A tryptophan on a helix of the target, a polyketide cyclase, was the most distinctive residue of this binding site. The same helical stretch presented an arginine, a lysine, an isoleucine and a valine, and the adjoining loops added leucine, valine and proline. The binder was a nanobody of 116 residues.

Target sequence: MRTVRETRRVGAPPSAVLDFLDPATVVDMEGTFAAIDTAETDGESRVTARGGGMEVVFAFIETAEGYEYDQLGGAGPFETMQSTLTVTPEDEGSRVTVESEVSLGLPVAAISDRVAAWKRRGEIKRLLRAIEESV

Starting nanobody: EVKLVESGGGLVQPGGSLRLSCAASGSISSIYAMGWYRQTPGKQRDLVADIIGDDYPSYGDSVKGRFTISRDNTKNTVYLQMNSLKPEDTAVYYCYGIFDKPKFYWGQGTQVTVSS

Backbone model:
């Protein structure tokens, strides 16, 4: 299990960033999967997505500053993936931060966890760049 | 299916050099990791060196400064340049890889013997 954390300043204020974001957009902008369906269940948004010959479901809970989300089940590339996305004010714009805990679950944890961290960090950086470019 | 083929092992005198190669073949869309472990008789496998994604190479403490790992992405091949070899480097060297399928692939190993 590894924790990865990336942050990026964006020019738009927090309300504009949060208005731009939704669960399907977050999944799309991470760049591994394409969102194909979103469903609401008791305050939770579930995004079904496809990529790389896999179909995965992500569960999102809206928070005051953004989202908490995780990969449901083991169908995806990670054995586990849990993330928080937060948008906080910074100067006249925002700071967007994503922190994730990830695991591939392969037998040699010392290698497996380094690969999980590398893959997730790439996803987060793509997401943060796409947010900055879109707002 | 992916196959890993090692080459370049052999017998060398202390202070000598060898260069190992490991070529991956099969259906490969991307390389998540490639690297080298070694097995000394009676001991657990030790990390020698690896490259994860596009990160800088990692090395085991006992080989830092003496060994250099590199990768040729156009050939799906990883190399291990081993300099200033010591008798303690005597082992079977295994190539490993993780590709776009979350599974370890291991080579058959190549013997490196450092002896007078």
């Amino acid at each position: 299990m590894r924790t990865v954390r990336e942050t990026r300043r964006v020019g738009a204020p927090p309300s504009a960033v949060l208005d731009f974001l939704d669960p399907a957009t977050v999944v799309d902008m991470e760049g591994t999967f394409a969102a194909i369906d979103t469903a609401e269940t008791d305050g939770e948004s579930r995004v079904t997505a496809r990529g790389g010959g896999m179909e995965v479901v992500f569960a999102f809970i809206e928070t005051a500053e953004g989202y908490e989300y995780d990969q449901l089940g083991g169908a995806g590339p990670f054995e586990t993936m849990q993330s928080t996305l937060t948008v906080t004010p910074e100067d006249e714009g925002s700071r967007v931060t994503v922190e994730s805990e990830v695991s591939l679950g392969l037998p040699v944890a010392a290698i497996s966890d380094r690969v999980a961290a590398w893959k997730r960090r790439g996803e987060i950086k793509r997401l943060l760049r796409a947010i900055e470019e879109s707002v | 299916e992916v196959k890993l083929v090692e080459s370049g092992g052999g017998l060398v005198q202390p202070g000598g050099s060898l260069r190992l190669s490991c070529a991956a073949s099969g259906s490969i869309s991307s390389i998540y990791a490639m690297g080298w472990y070694r097995q000394t008789p009676g001991k657990q496998r030790d990390l020698v060196a690896d490259i994860i994604g596009d990160d800088y190479p990692s090395y085991g403490d006992s080989v830092k400064g003496r060994f250099t790992i590199s990768r040729d992405n156009t050939k799906n091949t990883v190399y291990l340049q081993m300099n200033s070899l010591k008798p303690e480097d005597t082992a079977v060297y295994y190539c490993y890889g993780i590709f776009d399928k979350p599974k370890f692939y291991w080579g058959q190993g190549t013997q490196v013997t450092v002896s007078s």

All structures and binding outcomes here came from computer modelling, with nothing measured at the bench. Numbering is sequential along each chain and follows no antibody scheme.

At the start, the binder's Y32 in CDR1 lay against target V115, W118 and K119. In CDR2, D50 formed a salt bridge with target R114, and I52 covered R114, V115 and W118. Framework Y37 and CDR3 Y96 met target I111. Also in CDR3, I98 rested on target L106, while F104 spanned L106, P107, V108 and I111. Each step was built on the baseline, the best design up to that point.

## Step 1: Y32V

The predicted effect of Y32V was weaker binding. The CDR1 tyrosine had reached target V115, W118 and K119, but with valine there was no reliable placement of the binder. A short, branched side chain probably could not cover that stretch of helix. The starting design remained the baseline.

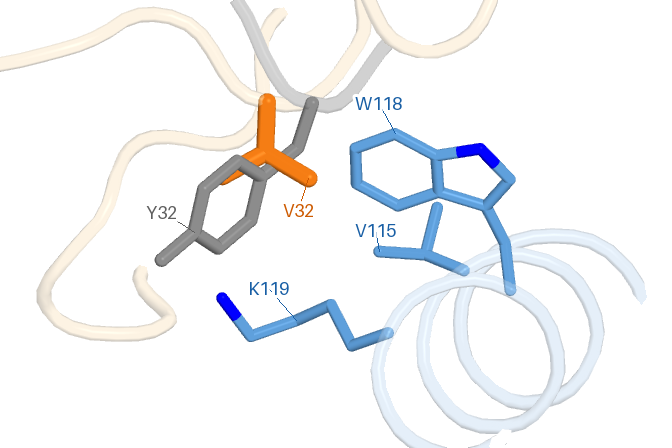
Y32V beside target V115, W118 and K119, with the old side chain gray, the new one orange and target residues blue. Only one of the repeated predictions is pictured each time, with dashes for its possible hydrogen bonds; some don't hold up in repeat predictions, and the text doesn't count them.

## Step 2: D50E

D50E was a probable improvement on this target. Both acids formed a salt bridge from CDR2 to target R114, so glutamate's extra methylene may have allowed a more comfortable geometry. CDR3 contacts shifted too: binder P102 gained target L104, while binder F104 lost target L106 and P107. E50 was carried forward.

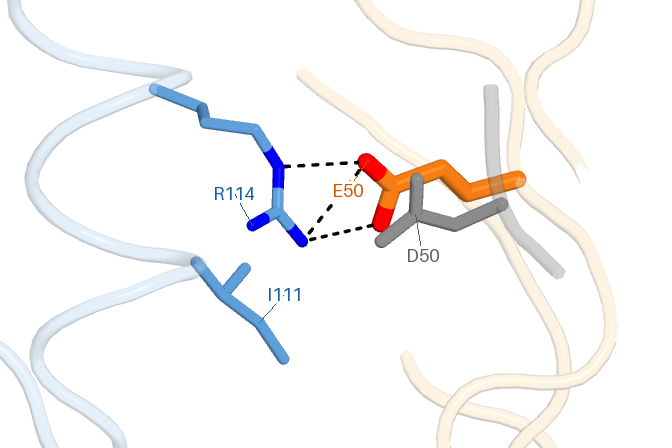
D50E with target I111 and R114.

## Step 3: F104L

Computed against the baseline, F104L was positive for binding. The CDR3 phenylalanine had by then been resting only on target I111, whereas leucine also reached P107 and V108. The smaller aliphatic side chain seemed to settle more easily where the target's loop met its helix. It joined the baseline.

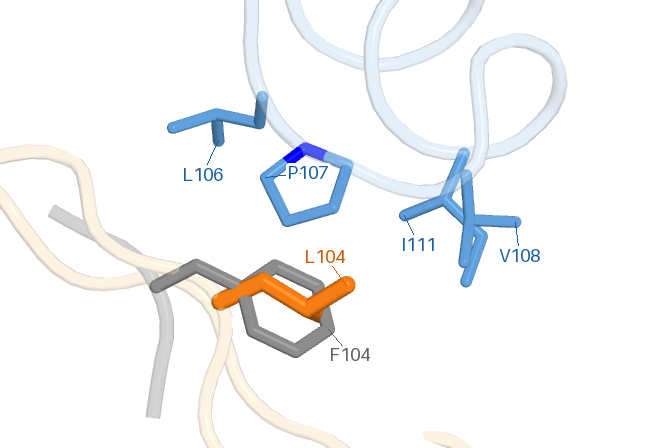
F104L with target L106, P107, V108 and I111.

## Step 4: D54N

D54N was expected to make binding neither stronger nor weaker. Aspartate and asparagine each just grazed target W118 from CDR2, suggesting that the charge did little here. D54 stayed.

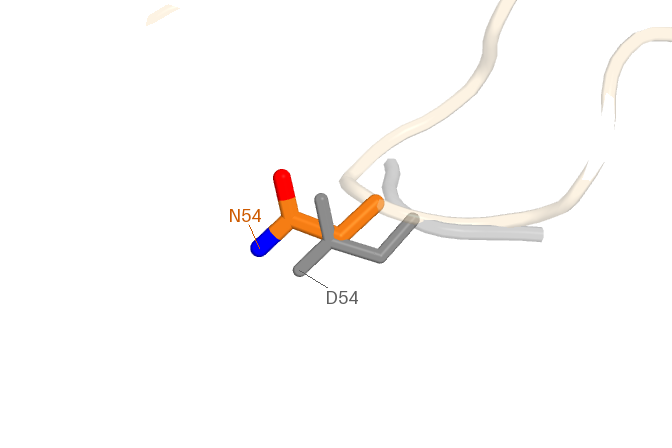
D54N, with no target residue near enough to be drawn.

## Step 5: L104M

L104M was probably a wash. Methionine met the same target residues from CDR3 as leucine had, P107, V108 and I111, although binder Y32 lost touch with target W118. Either aliphatic side chain apparently suited this greasy patch, and leucine was retained.

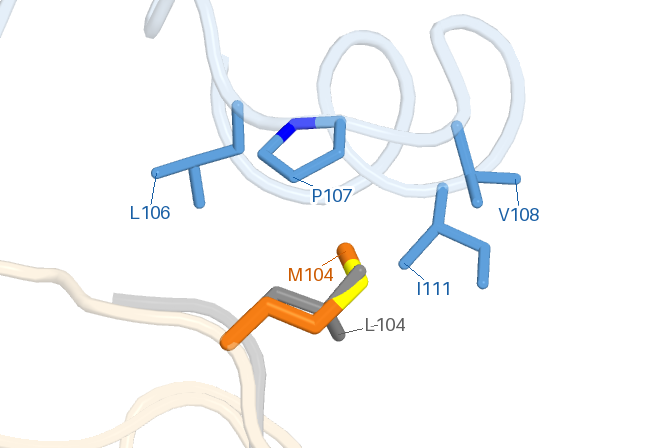
L104M with target L106, P107, V108 and I111.

## Step 6: E50Y

The computed outcome of E50Y was strongly negative for binding. Tyrosine lay against target I111 and R114 and hydrogen-bonded to the arginine, but the CDR2 salt bridge was gone. Binder Y37 gained target V108 and lost its own hydrogen bond to R114, while binder I98 and L104 left target V115 and V108, respectively. A bulky neutral ring seemed a poor substitute for a carboxylate, and E50 stayed.

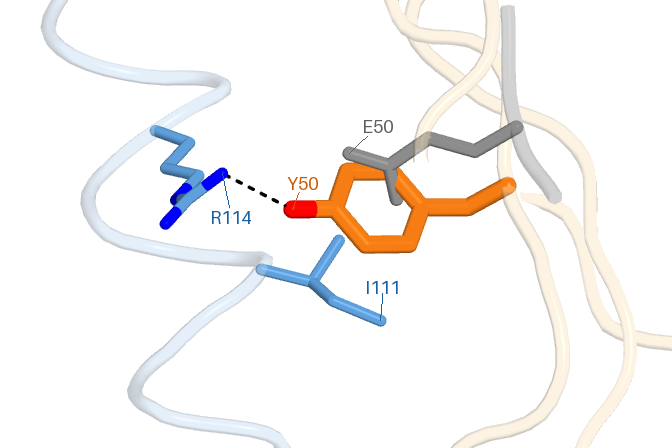
E50Y with target I111 and R114.

## Step 7: G53R

G53R was predicted to weaken binding greatly. The CDR2 glycine had sat at the edge of target W118, and with arginine the complex could not be modelled with confidence. There may have been too little room for a side chain, or the loop may have needed glycine's backbone freedom. The change was dropped.

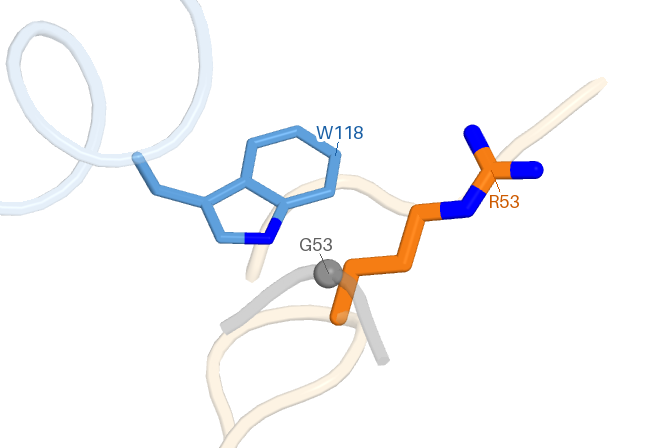
G53R beside target W118.

## Step 8: D54E

D54E probably made no real difference on the target. The longer acid still only brushed target W118. Together with the asparagine result, this suggested a tolerant position on the rim of CDR2. The baseline stood.

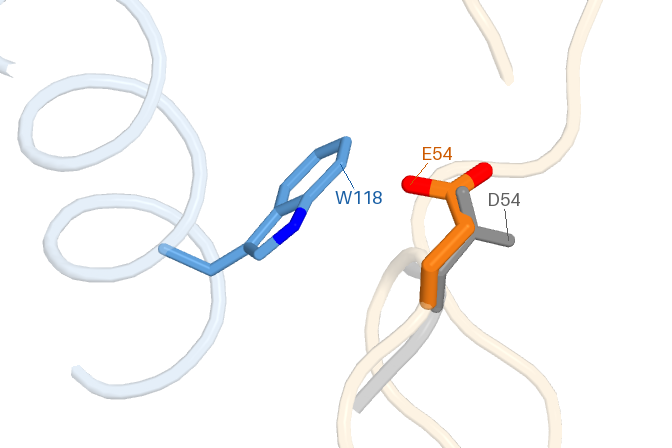
D54E beside target W118.

## Step 9: S29T, E50D and P57I

Against the baseline, S29T, E50D and P57I together gave a flat computed outcome. Position 29 in CDR1 and position 57 in CDR2 made no consistent contact before or after, and D50 kept the salt bridge to target R114. The contacts did not explain why returning to aspartate carried no apparent cost, and the accompanying changes may have masked one. None was kept.

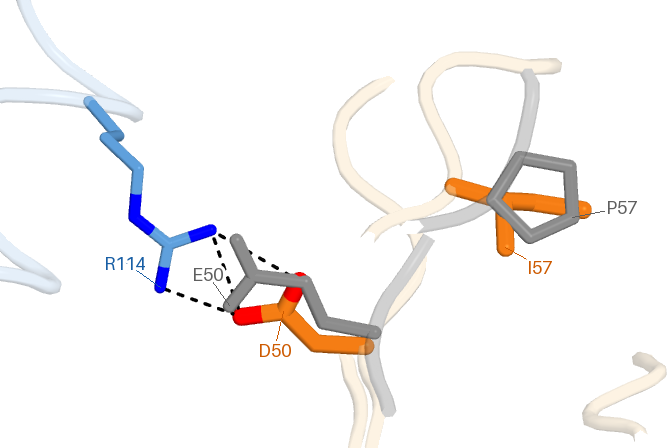
E50D and P57I with target R114.

## Step 10: Y32K

The expected effect of Y32K was much weaker binding. Lysine still reached target V115 and W118 from CDR1 but lost K119. Like valine, it lacked the broad ring that seemed to suit this surface, and its charge may also have been unwelcome near K119. Y32 remained.

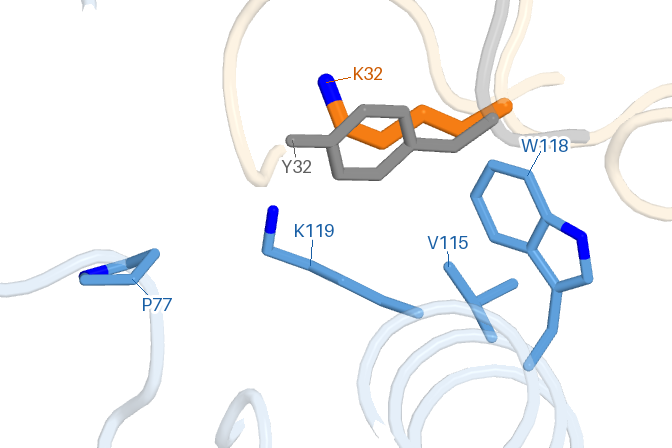
Y32K with target P77, V115, W118 and K119.

## Step 11: S58N, Y96L and D100N

S58N, Y96L and D100N together were a probable improvement. In CDR2, N58 came within grazing distance of target R114, where serine had made no lasting contact. In CDR3, L96 only skimmed target V108 and I111, whereas tyrosine had leaned on I111, and position 100 still had no stable partner.

Around them, binder E50 and I98 gained target I111, and P102 gained target L106. Binder Y32 lost target W118, and Y37 lost both I111 and its hydrogen bond to R114. Removing the tyrosine's bulk may have let its neighbours close in, but no single change could be credited. All three entered the baseline.

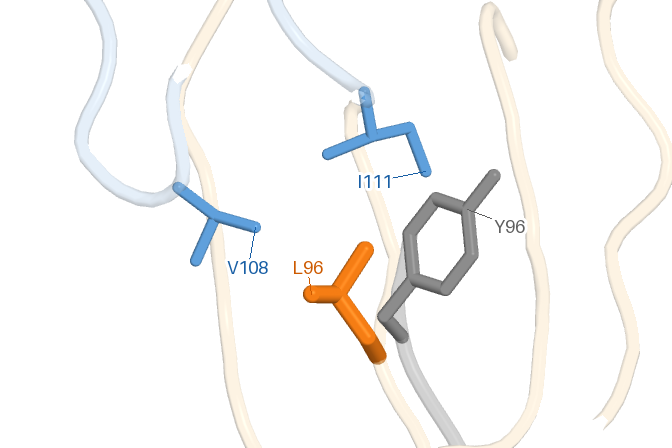
Y96L with target V108 and I111.

## Step 12: I52P

Computed against this baseline, I52P was negative for binding. Isoleucine had spanned target R114, V115 and W118 from CDR2, and proline kept only R114. New contacts from binder A33 to target I111 and from D54 to W118 apparently did not make up for that lost hydrophobic cover. I52 stayed.

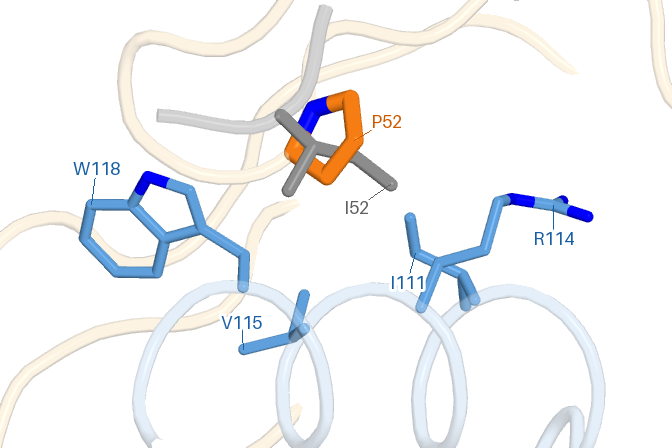
I52P with target I111, R114, V115 and W118.

## Step 13: Y32E, G53V and I98M

Y32E, G53V and I98M together were expected to make binding far weaker. E32 kept target V115 and K119 and added a salt bridge to the lysine. V53 pressed against target W118 and made a backbone hydrogen bond to it. M98, in CDR3, traded target L106 and I111 for S112 and V115.

Binder A33 gained target I111, and R114 acquired a salt bridge from binder D55 and a backbone hydrogen bond from Y56. However, binder P102 lost target P77, L104 and L106. The retreat of CDR3 from the target's loops may have outweighed the polar gains, though the changes could not be separated. All were discarded.

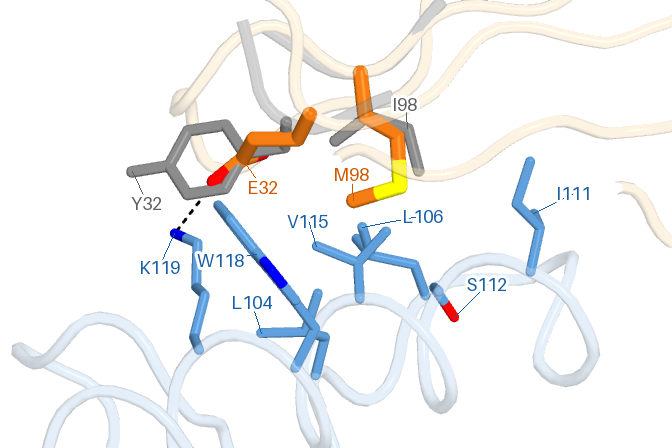
I98M and Y32E with target L104, L106, I111, S112, V115, W118 and K119.

## Step 14: L96H

L96H was a probable severe impairment. Histidine leaned on target I111, which leucine had only skimmed, and binder I98 gained target V115. But binder L104 lost target P107, and framework W106 lost target V108. A ring at this CDR3 position, like the earlier tyrosine, may have crowded the surrounding packing. L96 was retained.

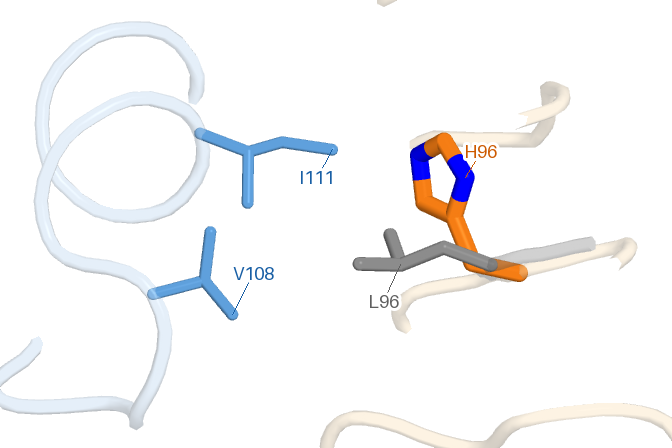
L96H with target V108 and I111.

## Step 15: A33L, N58W and L104F

The computed outcome for A33L, N58W and L104F together was strongly negative. In CDR1, L33 rested on target V115, where alanine had lightly touched I111 and V115. W58 found no consistent partner, and F104 added target L106 and I111 to leucine's P107 and V108.

Binder Y32 regained target W118, and Y37 regained I111 and its hydrogen bond to R114. Meanwhile binder E50 and I98 lost I111, and P102 lost target L106. The added bulk seemed to undo much of the rearrangement of step 11, with no one change clearly responsible. The baseline held.

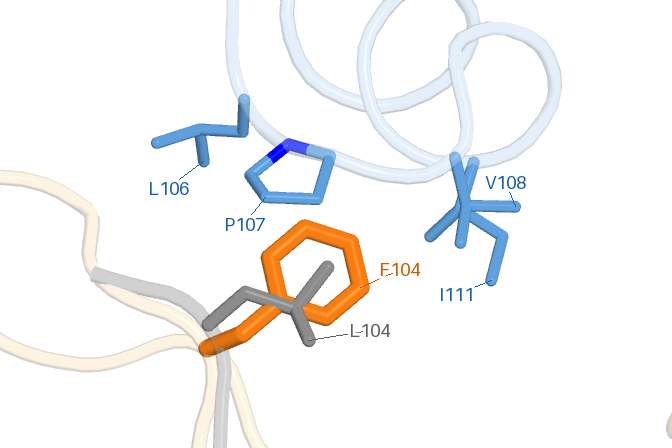
L104F with target L106, P107, V108 and I111.

## Step 16: Y32L, E50Y and I98F

Together, Y32L, E50Y and I98F were predicted to give weaker binding. L32 kept target V115 but lost K119, and Y50 kept I111 but replaced the R114 salt bridge with a hydrogen bond. F98 added target S112 to L106 and I111, while binder L104 lost target V108. The decline fitted earlier results at positions 32 and 50, leaving the effect of F98 unresolved. None was adopted.

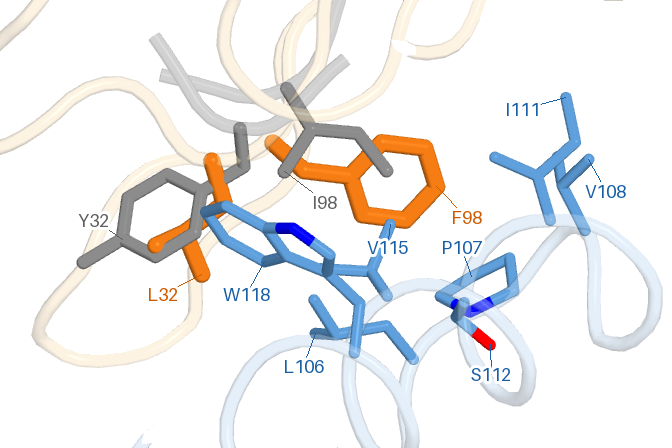
I98F and Y32L with target L106, P107, V108, I111, S112, V115 and W118.

## What the target wanted

The best design came from step 11 and carried D50E, S58N, Y96L, D100N and F104L. It was predicted to bind far better than the start, with a confidently modelled interface.

Final nanobody: EVKLVESGGGLVQPGGSLRLSCAASGSISSIYAMGWYRQTPGKQRDLVAEIIGDDYPNYGDSVKGRFTISRDNTKNTVYLQMNSLKPEDTAVYYCLGIFNKPKLYWGQGTQVTVSS

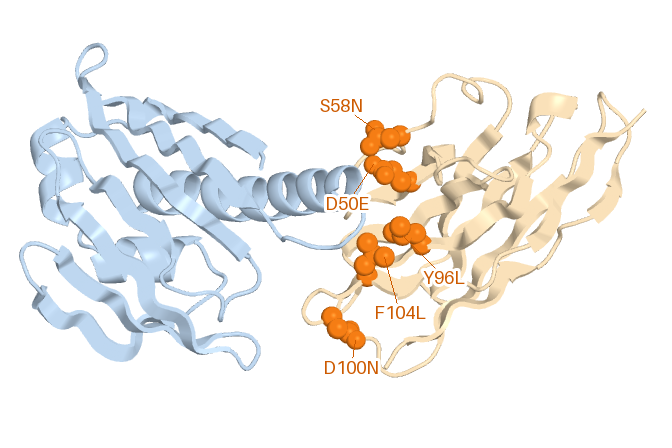
The whole final complex, with the target pale blue, the binder pale orange and side chains that differ from the start as orange spheres.

Along the target's helix, the predictions favored an acid at binder position 50, preferably glutamate, paired with target R114. They also favored tyrosine at 32 over V115 and K119, and isoleucine at 52 across R114, V115 and W118. Glycine was best left at 53, whereas 54 tolerated asparagine or glutamate, although D54 hydrogen-bonded to W118 in the final model.

Toward the target's loops, the predictions favored hydrophobic side chains of moderate size: leucine or methionine at binder 104 against target P107 and V108, and leucine at 96. Binder I98 covered target L106 and I111, P102 met target P77, L104 and L106, and framework Y37 and W106 flanked target V108.

The predictions argued against replacing the binder's Y32, and against tyrosine at 50, proline at 52, arginine at 53 or histidine at 96. Extra polar bonds were no guarantee of predicted gain when CDR3 lost its hold on the target's loops.